Q: How can a small binder grip a surface of exposed strands and oily side chains, bordered by charges? The target is a DUF6215 domain-containing protein from Kitasatospora.

Target sequence: MPVRPASYDHAGSTDPRIAVVEPYGTESSLTAGKTRRNTRATVTTAALAAAGLGGAAWVMTVARTEQAEPPAACVAARPTDPPGYAALCAALNRPDLPALLGTPKDRVSIAQPAPFAFGAAMAEVRLGTYVVALTESSTTVEEIADTPRYLPHAVTLLDHPAQTYSTDAMTFGSDAQGKAGFLGIGSRVEHLIAAQAPGIPGGRTFEIAVFRNDGRPVDDATVHRVAEAVFPTLPAWTIAPPTSPGN

Starting binder: MYFNLFDPVKYLIDKLDEKERKKVKELTKLLDDYWDILSEDEYNEIQREIMNILEDVIIEKYFN

The two are predicted to dock like this:
């Protein structure tokens, strides 16, 4: 009985879970080689975060056109933002990001420090229904590979060790009475995490995470395209970690 | 205001007291050991239980 945590609200996709012969035929096409997770619709929800936080309404945007427009500017780093946010936001908020997502007519509406990132350097960009986050992290590619419920798939990104994997977004916010709390399990989040240095899977990483606030799936190829374009522009991408004693 | 948290256990487990941390580790181990056998509802109930344990720490961080 193939069970998975699928609060993914939605199922579907060419997600490997559709062809579930996993214990044995691991050619998951999308998720695990794993590949088996998929799901049923879930009413997920409430990923309207921006509205609560900045009152985004002033950003109205008047005319939607086919012409490419510049993305919204990155919110300026404040002294209280983690070091590194500005570089992450600049790298993620690139003019071709909509095309990399396969929605070339979308325009970035918000580019900001990820809210409540617990001190991690993390930028968040929103466009159309997509939410994209870029993180610099001490989580290693090996740690993800050792977590089977995330459906990790080993890949190589520009000769760096990497993993794709899937998780659930956890929605937090205020209820109708204004009380803050956990609101529910949200959309599936598709990730690509890669070591910053080639050949060192145990080192620091960069990670792209993508979900859609309408609950529709994101395929691994989309996450891969974004990561492949963004990671090489980051200053630490080509720097090996400091000498490791066990080298 | 609504937002989505990416991997809150990783960033918050060291902020929990010993009893809470042990419980979160037990629940996480259930997910790790049985993810491919649990029904969707069972898996999500465990995830909700983890998030309920983390909730107070998340609220404290967001409001201070």
């Amino acid at each position: 009985m193939p069970v998975r945590p699928a609060s993914y609200d939605h199922a579907g996709s060419t997600d490997p879970r559709i062809a579930v012969v996993e214990p044995y035929g691991t050619e998951s096409s999308l998720t695990a080689g794993k590949t088996r997770r998929n799901t049923r619709a879930t009413v997920t929800t409430a990923a309207l975060a921006a509205a609560g936080l900045g009152g985004a309404a002033w950003v109205m945007t008047v005319a939607r056109t086919e012409q490419a427009e510049p993305p919204a500017a990155c919110v300026a780093a404040r002294p209280t933002d983690p070091p590194g946010y500005a570089a992450l936001c600049a790298a993620l908020n690139r003019p071709d990001l909509p095309a990399l997502l396969g929605t070339p007519k979308d325009r970035v509406s918000i580019a900001q420090p990820a809210p409540f990132a617990f001190g991690a350097a993390m930028a968040e960009v929103r466009l159309g229904t997509y939410v994209v986050a870029l993180t610099e992290s001490s989580t290693t590619v090996e740690e993800i590979a050792d977590t089977p419920r995330y459906l990790p798939h080993a890949v190589t990104l520009l000769d760096h060790p990497a993993q794709t994997y899937s998780t659930d977004a956890m929605t937090f916010g205020s209820d109708a009475q204004g009380k803050a709390g956990f609101l529910g399990i949200g959309s599936r989040v598709e990730h690509l995490i890669a070591a910053q240095a080639p050949g060192i899977p145990g080192g620091r990483t960069f990670e792209i995470a993508v979900f859609r606030n309408d609950g529709r799936p994101v395929d691994d190829a989309t996450v891969h395209r974004v990561a492949e374009a963004v990671f090489p522009t980051l200053p630490a991408w080509t720097i090996a970690p400091p000498t490791s004693p066990g080298n | 205001m609504y937002f989505n948290l990416f991997d809150p256990v990783k960033y918050l487990i060291d902020k929990l007291d010993e009893k809470e941390r042990k419980k979160v580790k037990e629940l996480t181990k259930l997910l790790d050991d049985y993810w491919d056998i649990l029904s969707e509802d069972e898996y999500n109930e465990i995830q909700r239980e983890i998030m309920n344990i983390l909730e107070d720490v998340i609220i404290e961080k967001y409001f201070n």

A: It must cover nonpolar groups without stranding polar ones away from water. All structures and binding outcomes here are computed, not measured. Each round replaces binder residues in the parent, the best design so far.

Q: Round 1 is L12I/L31F/E40D. L12 touches target F118, L31 touches target R149, and E40 has no steady partner. What happens?

A: Predicted affinity decreases sharply. No reliable bound arrangement emerges, so contacts cannot identify the cause.

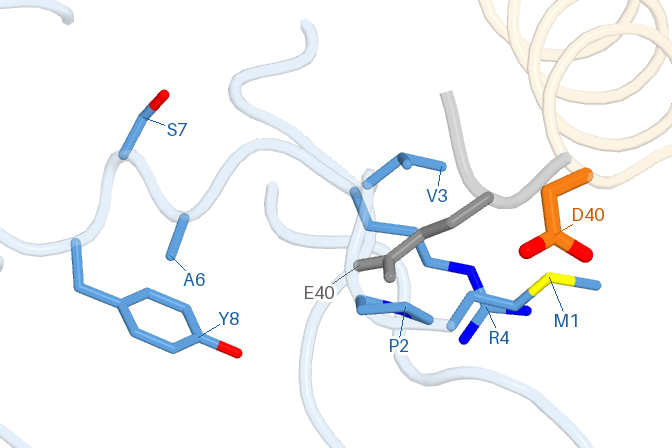
E40D near target R4, S7 and Y8, with the old side chain gray, the new orange and target residues blue. In every panel, a dashed line is a polar contact in that particular model; the text follows the consensus of the predictions, so the two can differ.

Q: And M1E? In the binder's short strand, M1 pairs backbones with target S174.

A: Predicted affinity increases, making this the parent. E1 only grazes target F172 through S174, while the binder shifts and its F6 reaches target A169 and H191. That repositioning may explain the gain.

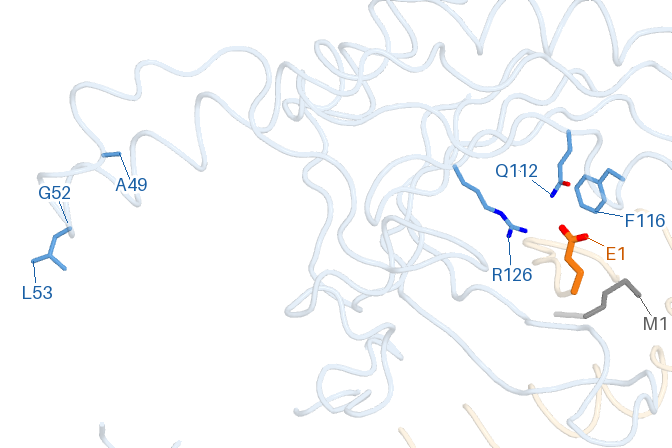
M1E with target Q112, F116 and R126.

Q: What about F3S? F3 rests on target P115 and F172, pairing backbones with the latter.

A: It is inferior by the score. S3 hydrogen-bonds to target T171 and touches F211, while binder Y2 takes over the pairing. Serine probably cannot replace the ring's nonpolar cover.

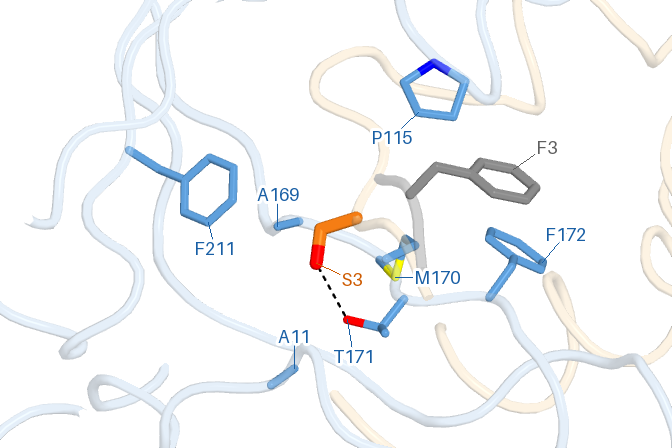
F3S with target P115, T171, F172 and F211.

Q: W35H alters a loop residue lying against target P148, R149 and L151. The result?

A: Predicted affinity holds level, and the parent stays. H35 still meets target P148 and R149, so a smaller ring seems sufficient.

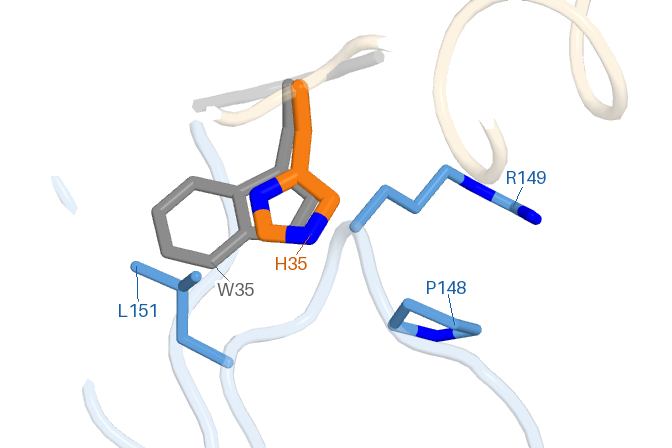
W35H with target P148, R149 and L151, the old binder overlaid on the new pose.

Q: And W35H/E40D/Y43F? Besides W35's loop contacts, E40 grazes target H10, and Y43 skims target R149 and D168.

A: The score again shows little difference. H35 keeps tryptophan's partners, D40 brushes target Y8, and F43 sits as lightly as tyrosine, suggesting the hydroxyl is dispensable.

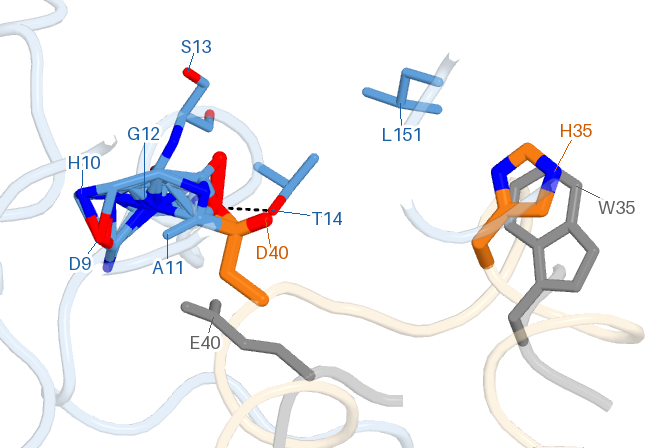
W35H/E40D with target D9, H10 and L151.

Q: Next is N4D/K10L. N4 touches target A169 and F211 and hydrogen-bonds to T171; K10 touches target T139 and forms a salt bridge with E143.

A: Predicted affinity decreases steeply. D4 keeps those contacts, while L10 turns to target I144 and Y150. Losing the salt bridge or placing charge beside nonpolar groups could be responsible.

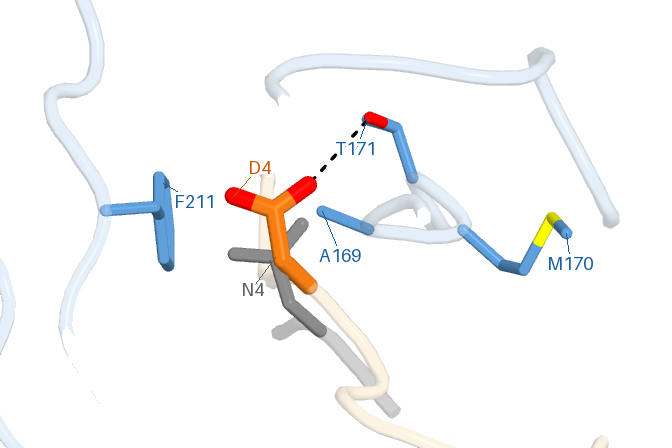
N4D with target A169, T171 and F211.

Q: How does N4P/Y62E/F63Y fare? N4 has those same partners, Y62 touches target P115, and F63 touches target A180.

A: It roughly ties the parent by the score and is not kept. P4 retains only target F211, E62 hydrogen-bonds to target F116's backbone, and Y63 covers target F116 and A180. Gains may offset losses.

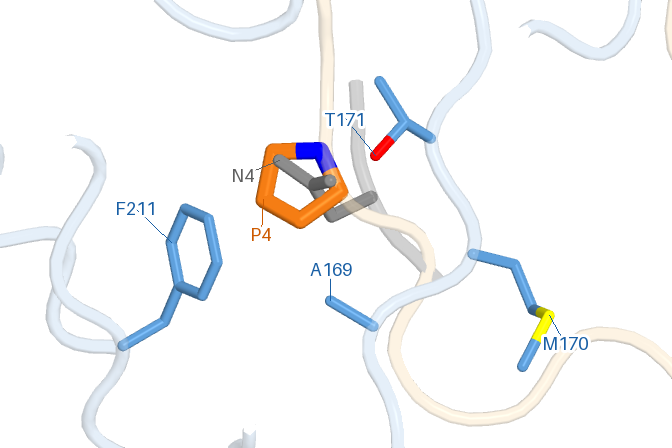
N4P with target A169, T171 and F211.

Q: What of Y43E, where tyrosine merely skims target R149 and D168?

A: Predicted affinity decreases. E43 finds no lasting partner, and the shifted binder loses its K10 bridge to target E143, gaining one to E207. Unlike phenylalanine, glutamate may be repelled by target D168.

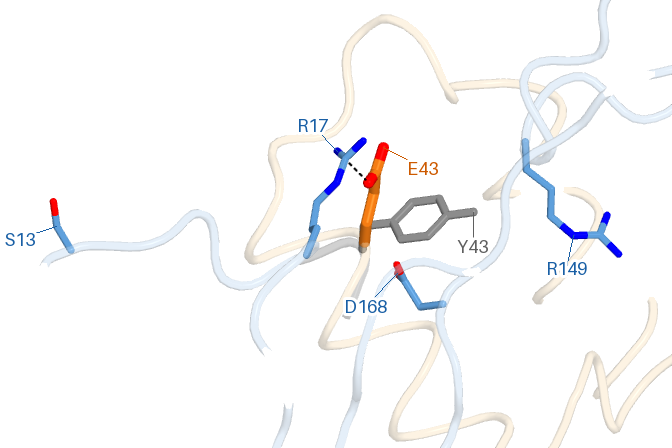
Y43E with target R149 and D168.

Q: Round 9 is Y2W/P8A. Y2 touches target T171, while P8, in the first helix, has no steady partner.

A: This design is superior by the score and becomes the parent. W2 settles among target M122, V131, A133, A169, V189 and F211, hydrogen-bonding to E124; A8 meets target F118. The binder's strand slides, pairing E1 with target F172 and F3 with target M170. Tryptophan suits an oily pocket with a polar rim, though removing proline may also help the helix.

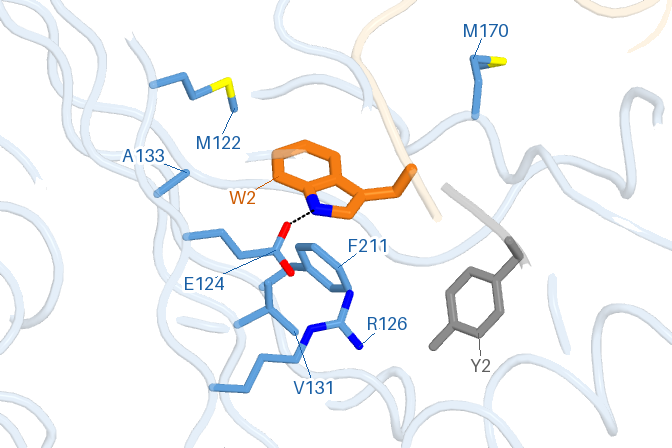
Y2W with target M122, E124, V131 and F211, the old binder overlaid on the new pose.

Q: And F3R/L5H/S39T? F3 now nestles among target F116, F118, M170 and F172, L5 touches target M170, and S39 has no regular contact.

A: The result is far inferior by the score. R3 keeps only the backbone pairing, H5 moves to target M122, V189 and A209, and T39 grazes target R4. Losing the aromatic cluster's filling is a plausible cause.

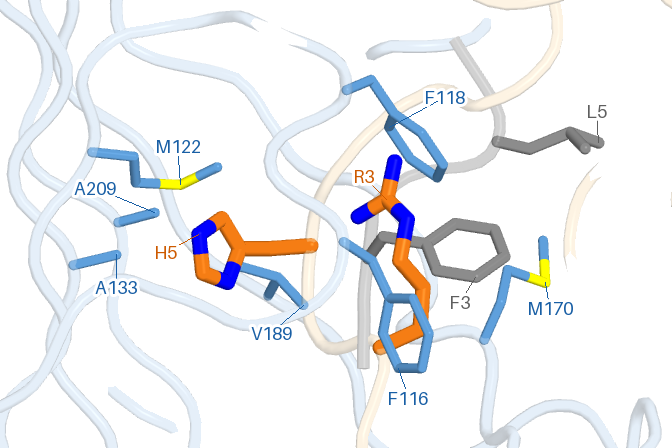
F3R/L5H with target F116, F118, M122 and M170.

Q: Consider E1K/L38E/Q47H. E1, pairing with target F172, touches P115 and F116 near the like-charged E124. L38 lacks a partner, and Q47 hydrogen-bonds to target D168.

A: Predicted affinity decreases greatly. K1 keeps target F116 and the pairing, E38 stays unengaged, and H47 trades its hydrogen bond for contact with target M170. Binder W35 also loses its partners. These losses may outweigh any relief of repulsion.

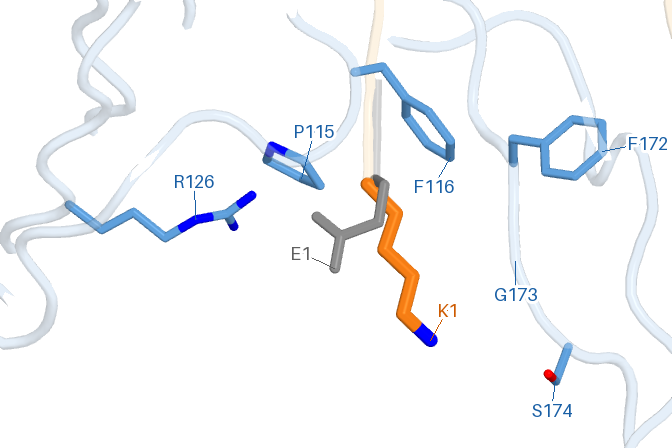
E1K with target P115, F116 and F172.

Q: What comes of Y11D/R48E/I58F? Y11 lies on target F118 and G119, R48 on target F182 and I185, and I58 on target F172.

A: A large decrease in predicted affinity, with no dependable placement of the binder. Carboxylates probably suit these oily patches poorly, but no replacement is isolated.

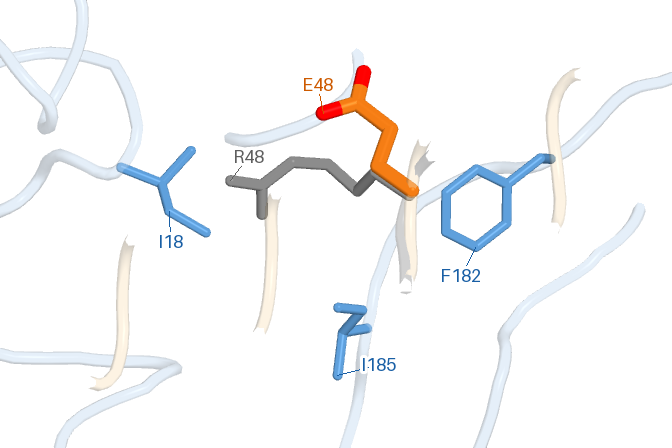
R48E with target F182 and I185, the variant overlaid on the earlier pose.

Q: E1Q/Y11N/Y43H revisits E1 at target P115, F116 and F172, Y11 at target F118 and G119, and Y43 near target R149 and D168.

A: By the score, it is inferior. Q1 keeps those contacts, N11 touches only target F118, and H43 grazes target D168. Shrinking the tyrosines may cost useful surface.

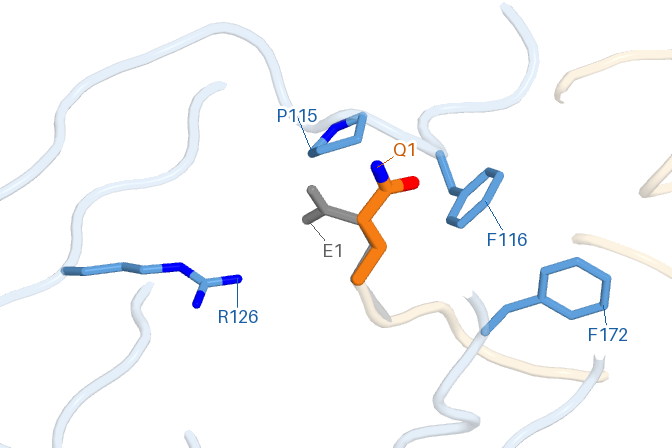
E1Q with target P115, F116 and F172.

Q: And D7W/L12I/F63V? D7 brushes target F118, L12 leans on it, and F63 covers target F116, F172 and A180.

A: Predicted affinity decreases heavily. I12 keeps its contact, but V63 disengages. W7 spreads over target P115, M122, V131 and A133, possibly crowding binder W2, which loses target V189.

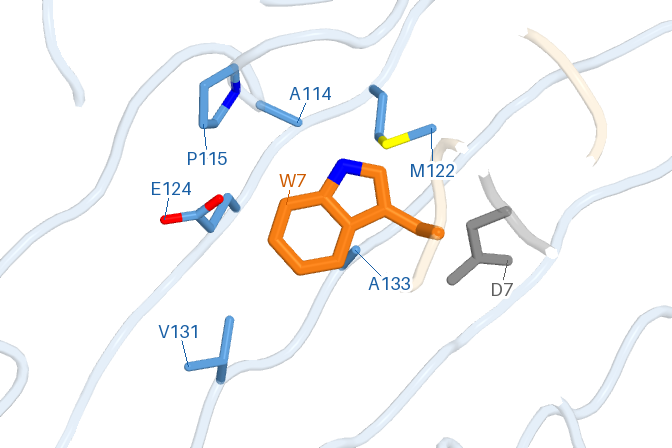
D7W with target P115, M122, V131 and A133, the old binder overlaid on the new pose.

Q: Round 15 is L12F/E55T/K61E. L12 touches target F118; E55 touches target F172 and G181 and hydrogen-bonds to F182's backbone; K61 has no steady partner.

A: Predicted affinity increases, and all three enter the parent. F12 stays on target F118, T55 keeps target F172, and E61 remains unengaged. Ring against ring, or less charge beside an oily patch, might help; the credit cannot be divided.

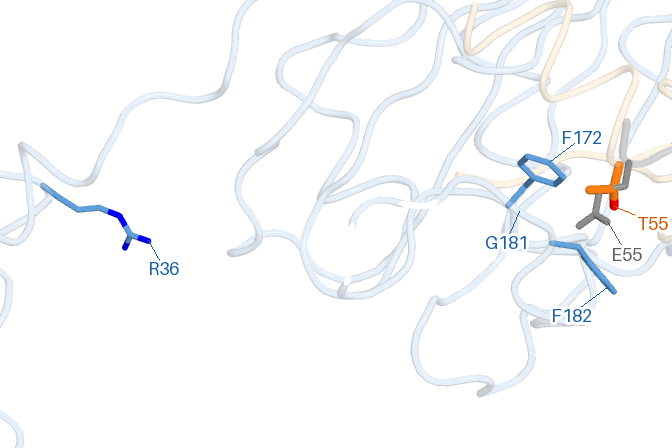
E55T with target F172, G181 and F182.

Q: What does I58L do, given I58's contact with target F172?

A: Predicted affinity is essentially unchanged, so isoleucine stays. L58 adds target F116 and F118, a reminder that extra contacts need not improve a design.

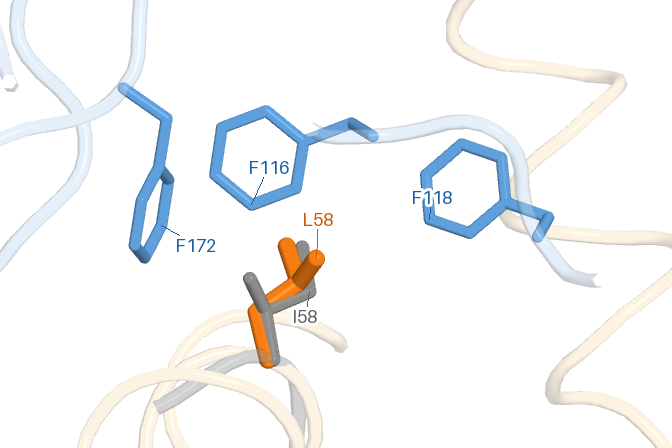
I58L with target F116, F118 and F172.

Q: And F6L/A8S/F63Y? F6 now rests on target R149 and Y150, A8 on target F118, and F63 on target F116, F172 and A180.

A: It is much inferior by the score. S8 and Y63 keep their partners, while L6 loses target R149 but touches Y150 and hydrogen-bonds to it through the backbone. A lost ring against arginine may matter, though the contacts hardly explain so large a drop.

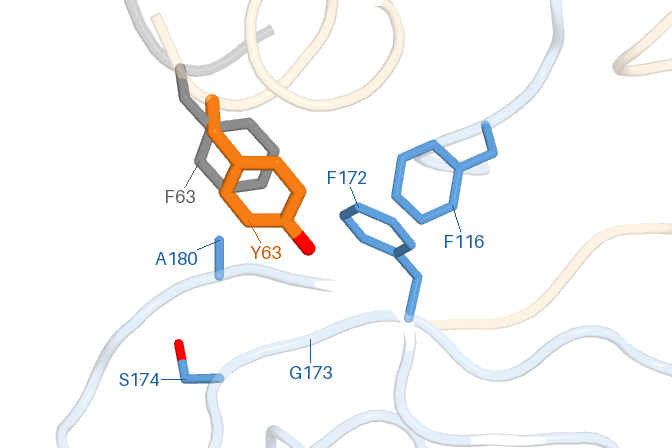
F63Y with target F116, F172 and A180.

Q: How about F3V/T55A? F3 sits among target F116, F118, M170 and F172, and T55 also touches target F172.

A: Predicted affinity decreases. V3 keeps the same partners and backbone pairing, while A55 moves to target F182. Smaller side chains probably fill this region less snugly.

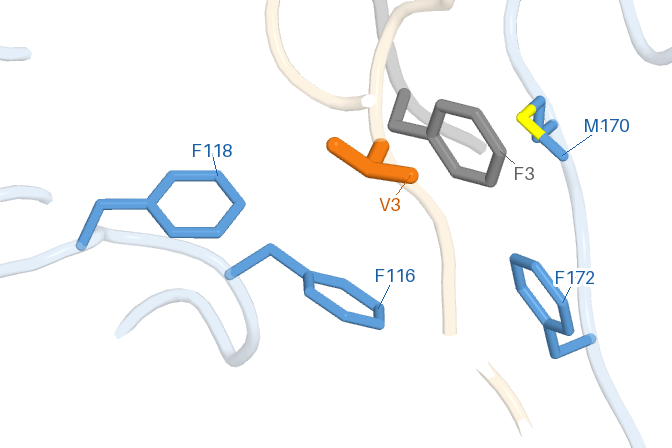
F3V with target F116, F118, M170 and F172, the old binder overlaid on the new pose.

Q: Which design is best overall?

A: The round 15 parent, carrying M1E/Y2W/P8A/L12F/E55T/K61E. It is far superior to the start by the score, with a confidently modelled interface.

Final binder: EWFNLFDAVKYFIDKLDEKERKKVKELTKLLDDYWDILSEDEYNEIQREIMNILTDVIIEEYFN

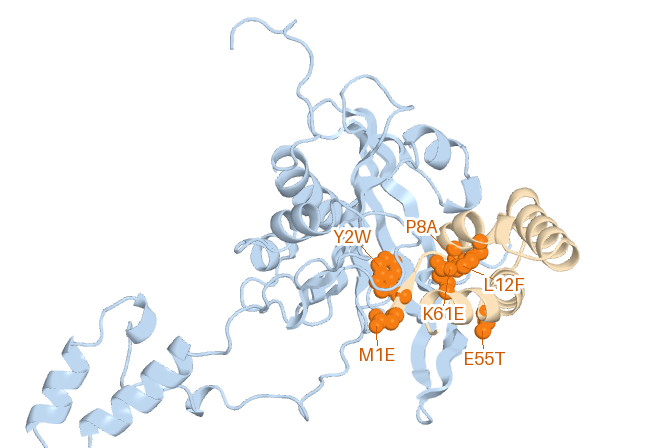
The final complex, with target pale blue, binder pale orange and side chains differing from the start as orange spheres.

Q: What does this target want from a binder?

A: The predictions favor a short strand paired with target M170 and F172, with tryptophan at binder position 2 filling the pocket beside target E124, and phenylalanine at 3 in the aromatic cluster. Binder A8, Y11 and F12 cover target F118, while binder M51, I58, I59 and F63 give nonpolar cover to target F172.

Around this core, they favor rings at binder 6 and 35 against target R149, binder K10 opposite target E143, and binder Q47 bonding to target D168. They disfavor small or charged residues at binder 3 and glutamate at 43. More tentatively, since these came in combinations, they argue against acids at binder 11 and 48, extra bulk at 7, and a small side chain at 63.